A review of antibody Fv variants against Leptospiraceae HPr

The target was the phosphocarrier protein HPr (histidine-containing protein) from Leptospiraceae. Its site was a largely helical surface, bordered by loops and the C-terminal tail.

Target sequence: MKQIQLKIREDSTGLHARPASLFVKVAASFPCEIFVIKDDIEVNGKSIMGLMMLALGPGTVFSVKAEGKMEEEALQALETLVVQNFETNAK

Starting Fv: VH: EVQLVQSGAEVKKPGSSVKVSCKASGGTDPYYTVSWVRQAPGQGLEWMGAIWALFQLANYAQKFQGRVTITADESTSTAYMELSSLRSEDTAVYYCARKDLEYETPWYWGQGTLVTVSS VL: NFMLTQPHSVSESPGKTVTISCTRSSGSITSKQVQWYQQRPGSAPTTVIYEKNKRPSGVPDRFSGSIDSSSNSASLTISGLKTEDEADYYCQSYDSYSREYIFGGGTKLTVL

The two are predicted to dock like this:
């Protein structure tokens, strides 16, 4: 089990439908369990509904926990996604 | 077992760009990463960056940020690395390496592509 | 970025055992997965150890990997050395701070 702390960039619009969908798509590609935690609330990181319920706005600090096969790789991908403000080469 | 075949050797002039391809066959996992690693003559291995292909999510080593672009074409199972503003010190063998995410596979390496930068 | 330090070269006779070290300069190596690559002269690298101590299919069981937290190092051990093991060996680990993969400087193994 591994856990990291991340922050929604201050110049972001927050983790609304498009960023949340991309987060879930990336998380779902890994075999491990993935959880997103804000304050004392933990949701399934592979659930769009769960993720949207956390209302992660600009500058919000949250945690991502991964447990199982490829847990470190999953966290690397999700950290990269968040740090790059959900930007990809697919435009 | 995944097999990776890279494009052929190239001779380039300083200031130009090079784009190396890396085509995969035998891969079964749509969720994979491709890294690019180079090796200057007589030197060690140097990681340049990687892409999570399905998401087109690329991450670059700081040394190459701004000069390297890594892309992937899922329809042809081919990844690309483009290095711009070439200098003589960019003369190296460029390798691609693929890791499938679902099954904790090792990196599988391509055969390498020699890029020579000379005037 | 941290550095991964390997001896420049090692040598040993056929049938014997060698250990190649890979020491991380800052941050704990025990919290990171370590890969080992073999590169024979004129050839592409191949993976011999991944995720600290796992062997890919086709790699002989005389290749093994380990982590030593007290020295902040990883080791590749090759027992029953064969002349075909003569190659360069690289360790690799992930730097979570820079989000980059870091290679060791490489070790030339001579079997003589």
């Amino acid at each position: 089990m591994k856990q990291i702390q991340l922050k929604i960039r201050e110049d972001s619009t927050g983790l609304h439908a498009r960023p949340a969908s991309l987060f879930v798509k990336v998380a779902a590609s890994f075999p491990c369990e993935i959880f997103v935690i804000k304050d004392d609330i933990e949701v399934n990181g592979k659930s769009i509904m769960g993720l949207m319920m956390l209302a992660l706005g600009p500058g919000t600090v949250f945690s991502v926990k991964a447990e199982g096969k490829m847990e470190e790789e999953a966290l690397q991908a999700l950290e990269t996604l968040v740090v790059q403000n959900f930007e990809t080469n697919a435009k | 077992e995944v097999q990776l075949v890279q494009s052929g050797a190239e001779v380039k002039k300083p200031g130009s760009s090079v784009k190396v391809s890396c085509k995969a066959s035998g891969g079964t996992d749509p969720y994979y990463t491709v890294s690019w690693v180079r090796q200057a003559p007589g030197q060690g291995l140097e990681w340049m960056g990687a892409i999570w292909a399905l998401f087109q999510l690329a991450n670059y080593a700081q040394k190459f940020q701004g000069r390297v672009t890594i892309t992937a074409d899922e329809s042809t199972s081919t990844a690309y690395m483009e290095l711009s503003s070439l200098r003589s010190e960019d003369t190296a063998v460029y390798y691609c390496a693929r890791k499938d995410l679902e099954y904790e596979t090792p990196w599988y390496w391509g055969q390498g592509t020699l890029v020579t930068v000379s005037s | 970025n941290f550095m991964l330090t390997q001896p420049h070269s090692v040598s040993e006779s056929p049938g014997k055992t060698v250990t190649i070290s890979c020491t991380r300069s800052s941050g704990s190596i025990t919290s990171k997965q370590v890969q080992w690559y073999q590169q024979r002269p004129g050839s592409a690298p191949t993976t011999v150890i991944y995720e600290k101590n796992k062997r890919p299919s086709g790699v002989p069981d005389r290749f093994s990997g380990s982590i030593d937290s007290s020295s902040n190092s990883a080791s590749l051990t090759i027992s029953g050395l064969k002349t075909e093991d003569e190659a360069d060996y690289y360790c690799q680990s992930y730097d979570s701070y820079s989000r980059e993969y870091i290679f060791g400087g490489g070790t030339k193994l001579t079997v003589l």

Every structure and binding outcome here came from prediction, and none was measured. Binder residues are marked HC for heavy chain or LC for light chain, and unmarked residues belong to the target. Numbering runs sequentially along each chain rather than by an antibody scheme. Each trial was built on and compared with the working design, the best design up to that point.

Trial 1 made HC E102D in CDR-H3, where the glutamate only grazed P31. The edit rendered the binder less potent in predicted binding. The variant could not be placed reliably on the target, so its contacts offered no explanation.

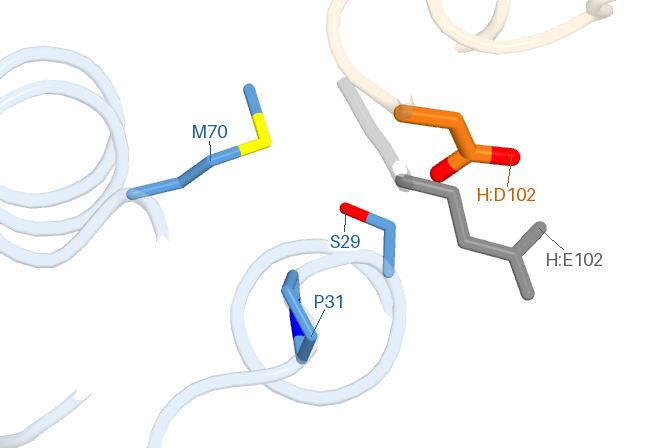
HC E102D is shown near S29, P31 and M70, with the old side chain gray, the new one orange and target residues blue. These views use one predicted model apiece and draw its polar contacts as dashes; the text goes by what most predictions agree on, which may be fewer bonds.

Trial 2 made HC F55H in CDR-H2, where the phenylalanine lay against K25, V26 and S29. The edit greatly boosted predicted binding and was carried forward. Histidine still rested on K25 and V26 and now hydrogen-bonded to S29, while HC L57 picked up A77. A ring with polar nitrogens probably suited a patch that combined nonpolar surface with a serine hydroxyl.

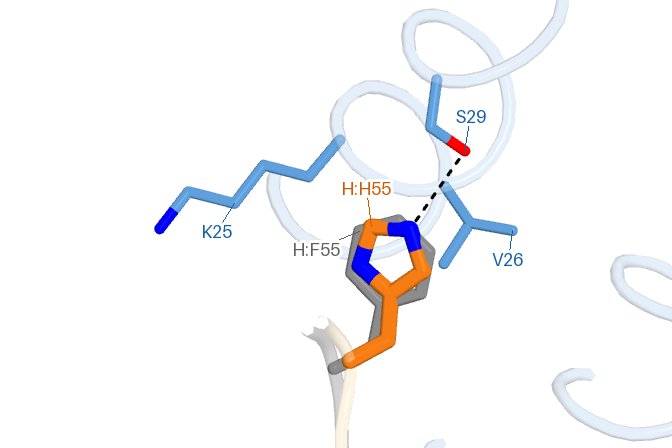
HC F55H is shown with K25, V26 and S29.

Trial 3 made HC A58Q, at a CDR-H2 residue with a backbone hydrogen bond to Q84. The computed binding outcome was a loss. That bond survived, but the backbone bond from framework residue HC I70 to N89 disappeared, and HC L57 traded A77 for T88. The larger side chain may have shifted this stretch against the target's tail.

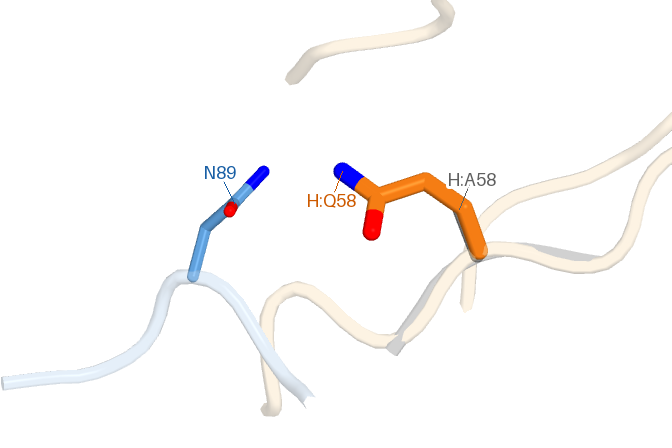
HC A58Q is shown with N89.

Trial 4 made HC L57H/E102Q. The CDR-H2 leucine sat against A77, T80 and L81, and the glutamate had a backbone hydrogen bond to K69. The pair sharply lowered predicted affinity, and no dependable pose emerged. A polar ring on that mostly nonpolar patch was a plausible cause, but the two effects could not be separated.

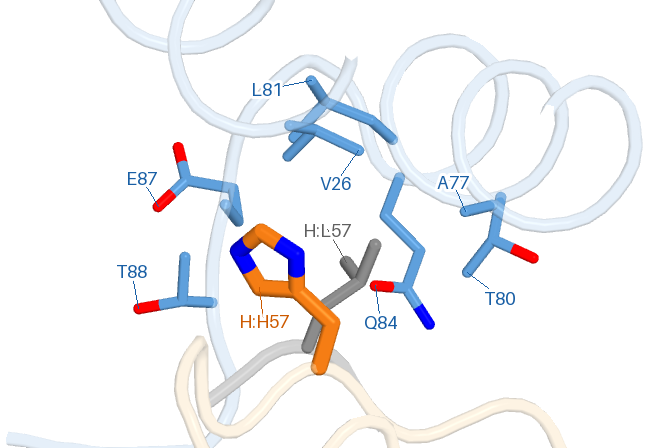
HC L57H is shown with nearby residues including A77, T80 and L81.

Trial 5 combined HC L57I, at the same leucine on A77, T80 and L81, with LC S96N in CDR-L3, where the serine brushed E79. Together they rendered the binder far less potent in predicted binding. Its placement was uncertain. Isoleucine branches closer to the backbone than leucine and may have fitted poorly, though the asparagine could also have contributed.

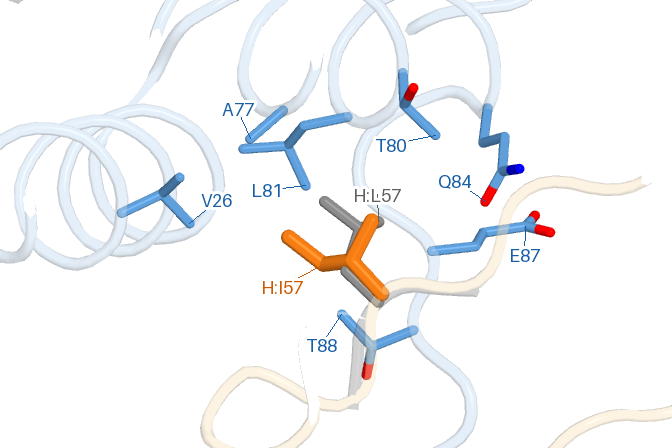
HC L57I is shown with nearby residues including A77, T80, L81 and T88.

Trial 6 made LC Y94K in CDR-L3, where the tyrosine leaned on Q76. The edit impaired modelled binding. Lysine kept that contact and added a hydrogen bond to Q76, but the HC K99 salt bridge to E73, the HC E104 contact with K69 and the LC Q33 hydrogen bond to E72 were lost. The ring may have supported the neighboring loops in a way a flexible, charged side chain could not.

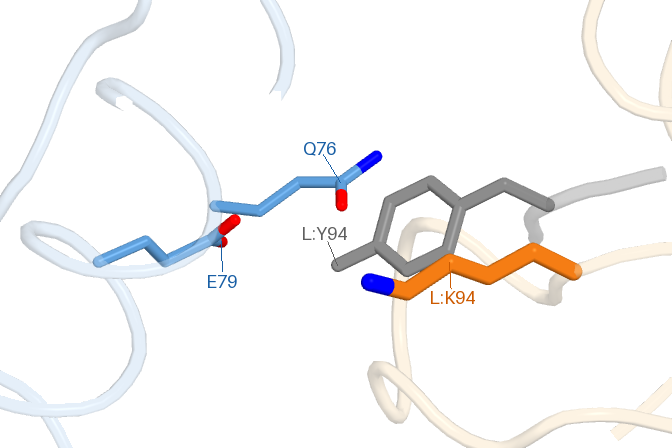
LC Y94K is shown with Q76 and E79.

Trial 7 made HC W52L in CDR-H2, where the tryptophan covered Q76, A77 and T80. The predicted binding outcome was a large loss. No trustworthy pose remained to inspect, but leucine was probably too small to replace the broad indole along this helix.

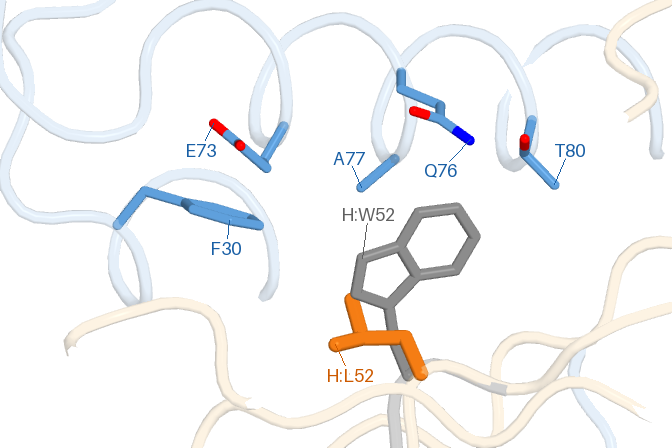
HC W52L is shown with F30, E73, Q76, A77 and T80.

Trial 8 made LC Y101F in CDR-L3, where the tyrosine hydrogen-bonded to Q76. Expected affinity fell far below that of the working design, and the variant had no well-defined placement. Since phenylalanine lacks only the hydroxyl, the bond to Q76 was the likely missing piece.

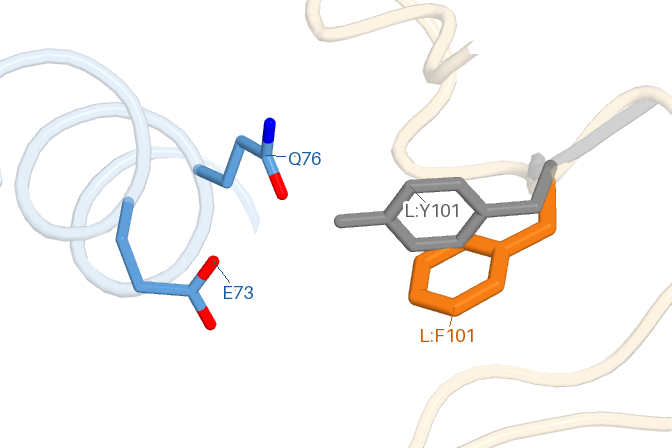
LC Y101F is shown near E73 and Q76, with the variant laid onto the earlier design's pose.

Trial 9 combined HC Y103K, at a CDR-H3 tyrosine that skimmed K69, with LC Y94R, at the ring resting on Q76. The pair left the binder less potent in computed binding. The lysine found no lasting partner. The arginine touched and hydrogen-bonded to Q76, and HC W52 reached E73, but the contacts lost in trial 6 were lost again. That resemblance suggested, without proving, that the LC edit was responsible.

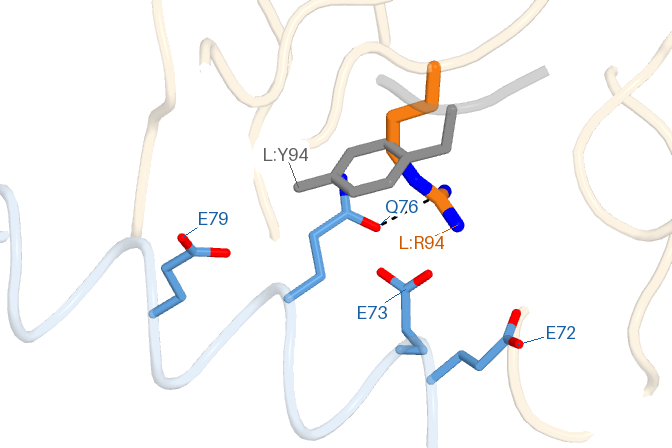
LC Y94R is shown with E72, E73, Q76 and E79.

Trial 10 made LC K32H in CDR-L1, where the lysine scarcely reached E72. The edit boosted predicted binding and joined HC F55H in the working design. Histidine touched E72 just as lightly, while LC S31 gained a backbone hydrogen bond to K2 and LC Q33 lost its hydrogen bond to E72. Less positive charge near K2 may have helped, but the contacts gave no clear answer.

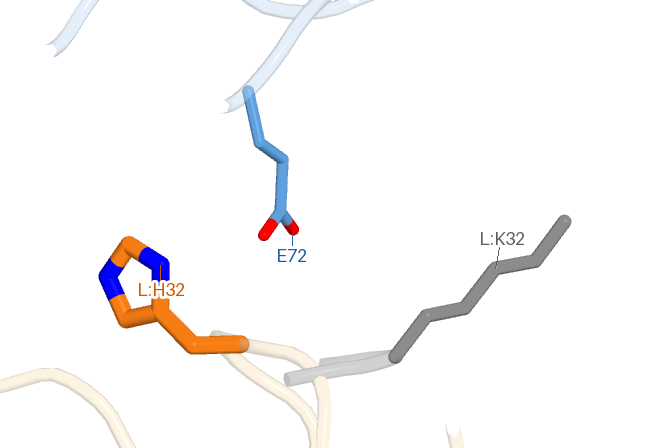
LC K32H is shown near E72, with the old binder laid onto the new pose.

Trial 11 made HC E102H/W107D in CDR-H3. The glutamate had only a marginal contact with K69, and the tryptophan had no consistent target contact. The modelled binding outcome was a gain, and both edits were kept. Histidine hydrogen-bonded to the S29 backbone, while aspartate found no stable partner. LC Q33 settled against E72, and the HC K99 salt bridge to E73 was lost. The new hydrogen bond was a plausible contributor, although neither edit was tested alone.

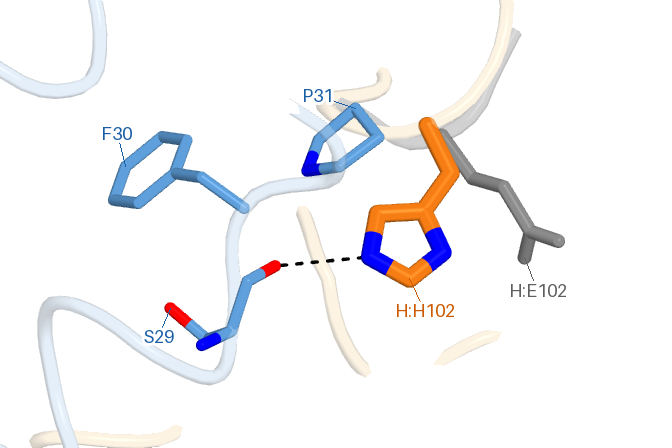
HC E102H is shown with S29, F30 and P31.

Trial 12 made LC Y94F/Y101F, at the tyrosines that respectively lay against and hydrogen-bonded to Q76. The pair steeply lowered predicted affinity. LC F94 still lay against Q76, but LC F101 hardly met it. Read with trial 8, this suggested that losing the LC Y101 hydroxyl was enough to explain the result.

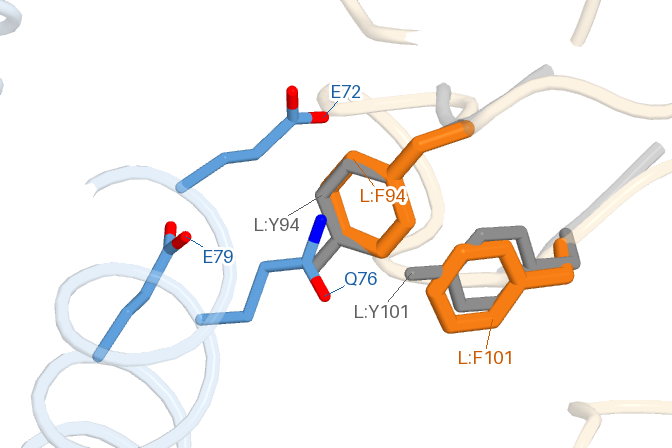
LC Y94F/Y101F is shown with E72, Q76 and E79.

Trial 13 made LC H32Y. In the working design, this histidine now rested on E72 and hydrogen-bonded to it. The edit left the binder about as potent in predicted binding and was not kept. Tyrosine lay against K2 and E72 without the hydrogen bond, and HC E104 gained contact with M70. Broader packing may have offset the missing bond.

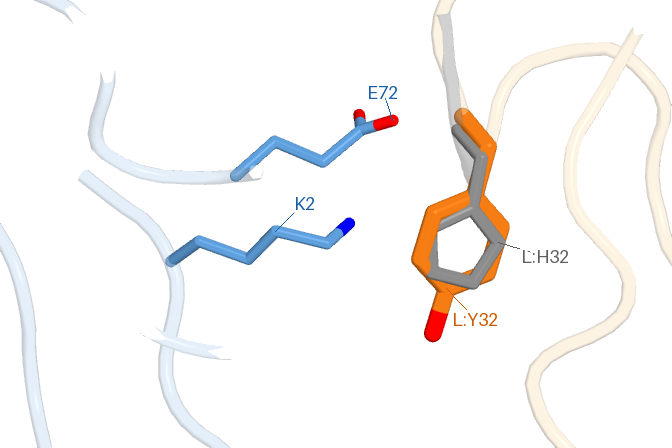
LC H32Y is shown with K2 and E72.

Trial 14 combined HC Q56N in CDR-H2 with LC Q33N in CDR-L1. HC Q56 touched N89 and A90 and shared a backbone-to-backbone hydrogen bond with N89, while LC Q33 touched E72 and made a backbone hydrogen bond to it. The edits did not appreciably alter computed binding and were set aside. Both asparagines preserved those contacts, probably because backbone bonds depend little on side-chain length. Among other shifts, HC Y60 gained a hydrogen bond to N89 and LC H32 lost its bond to E72.

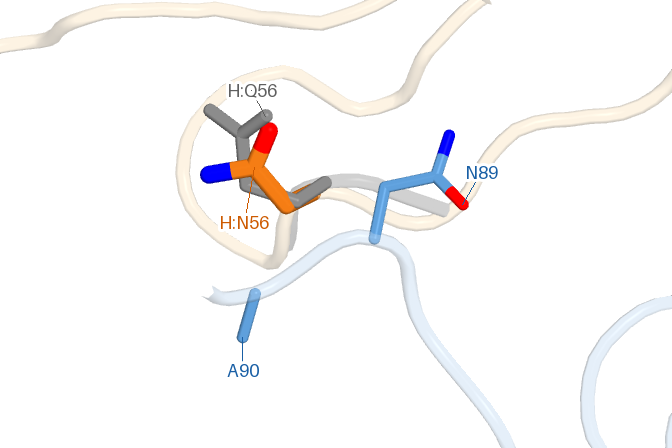
HC Q56N is shown with N89 and A90.

Trial 15 combined HC L57I, at the leucine then touching T80, L81 and T88, with LC E51D in CDR-L2, where the glutamate sat near the similarly charged E73. The predicted binding outcome was a loss. Aspartate no longer approached E73, which gained a salt bridge from HC K99 and a hydrogen bond from LC Q33, but isoleucine gave up T88. As in trial 5, poorer packing by isoleucine was a likely cause, though again not an isolated one.

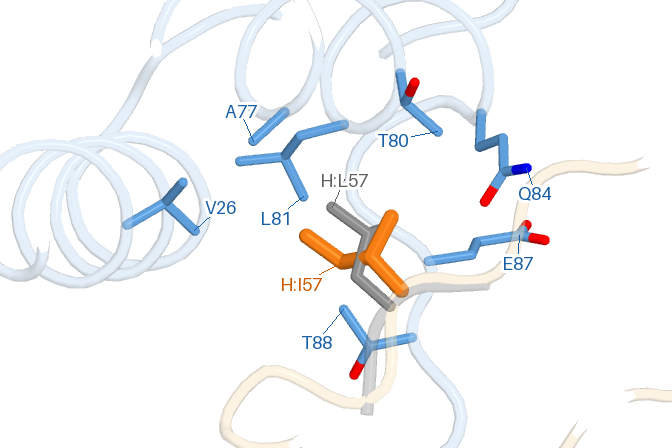
HC L57I is shown with surrounding residues including T80, L81 and T88.

Trial 16 combined HC W52I, at the tryptophan spanning Q76, A77 and T80, with LC Y94R, at the tyrosine on Q76. The pair greatly lowered expected affinity. Isoleucine retained only A77, and HC L57, HC K99 and LC Q33 also lost packing. Arginine hydrogen-bonded to Q76 and formed a salt bridge with E79, and HC H55 and HC Y60 gained hydrogen bonds. These polar additions apparently could not make up for the lost rings.

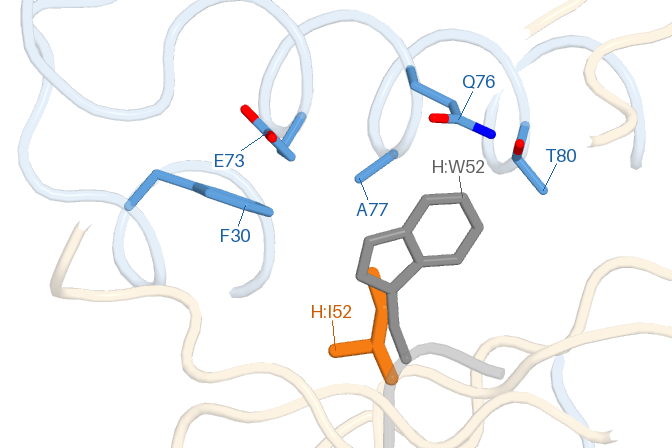
HC W52I is shown with F30, E73, Q76, A77 and T80.

The best design overall was the one from trial 11, carrying HC F55H/E102H/W107D and LC K32H. It was predicted to bind far better than the start, and its interface was modelled with confidence.

Final Fv: VH: EVQLVQSGAEVKKPGSSVKVSCKASGGTDPYYTVSWVRQAPGQGLEWMGAIWALHQLANYAQKFQGRVTITADESTSTAYMELSSLRSEDTAVYYCARKDLHYETPDYWGQGTLVTVSS VL: NFMLTQPHSVSESPGKTVTISCTRSSGSITSHQVQWYQQRPGSAPTTVIYEKNKRPSGVPDRFSGSIDSSSNSASLTISGLKTEDEADYYCQSYDSYSREYIFGGGTKLTVL

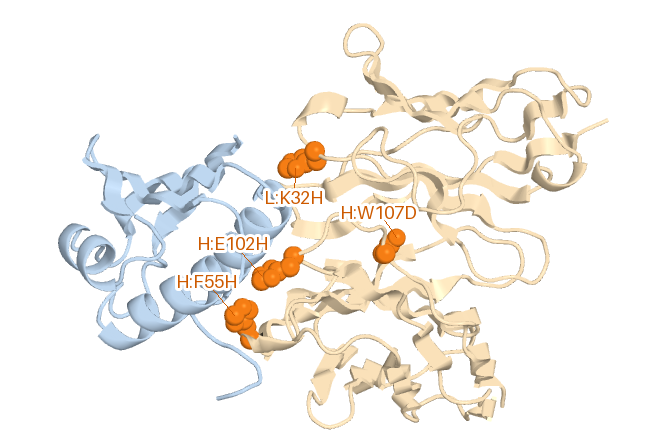
The final complex is shown with the target pale blue, the binder pale orange and the side chains that differ from the start as orange spheres.

The predictions favored a binder centered on the helix from Q76 to L81, with a broad tryptophan at HC 52, a tyrosine at LC 101 offering its hydroxyl to Q76, and a tyrosine at LC 94 against the same residue. Leucine was preferred at HC 57, although that evidence came only from paired edits. Around S29, they favored rings able to hydrogen-bond: histidine at HC 55 most clearly, and histidine at HC 102 when accompanied by aspartate at HC 107. Near E72, histidine at LC 32 did better than lysine, and tyrosine did about as well as histidine. HC 56 and LC 33 tolerated shorter amides together.

The predictions argued against aliphatic residues at HC 52, removal of the LC Y101 hydroxyl, lysine or arginine at LC 94, glutamine in place of the small HC A58, and aspartate at HC 102. An added hydrogen bond was favored where the existing packing survived, as at HC 55, and not where it came at the cost of an aromatic ring on the central helix.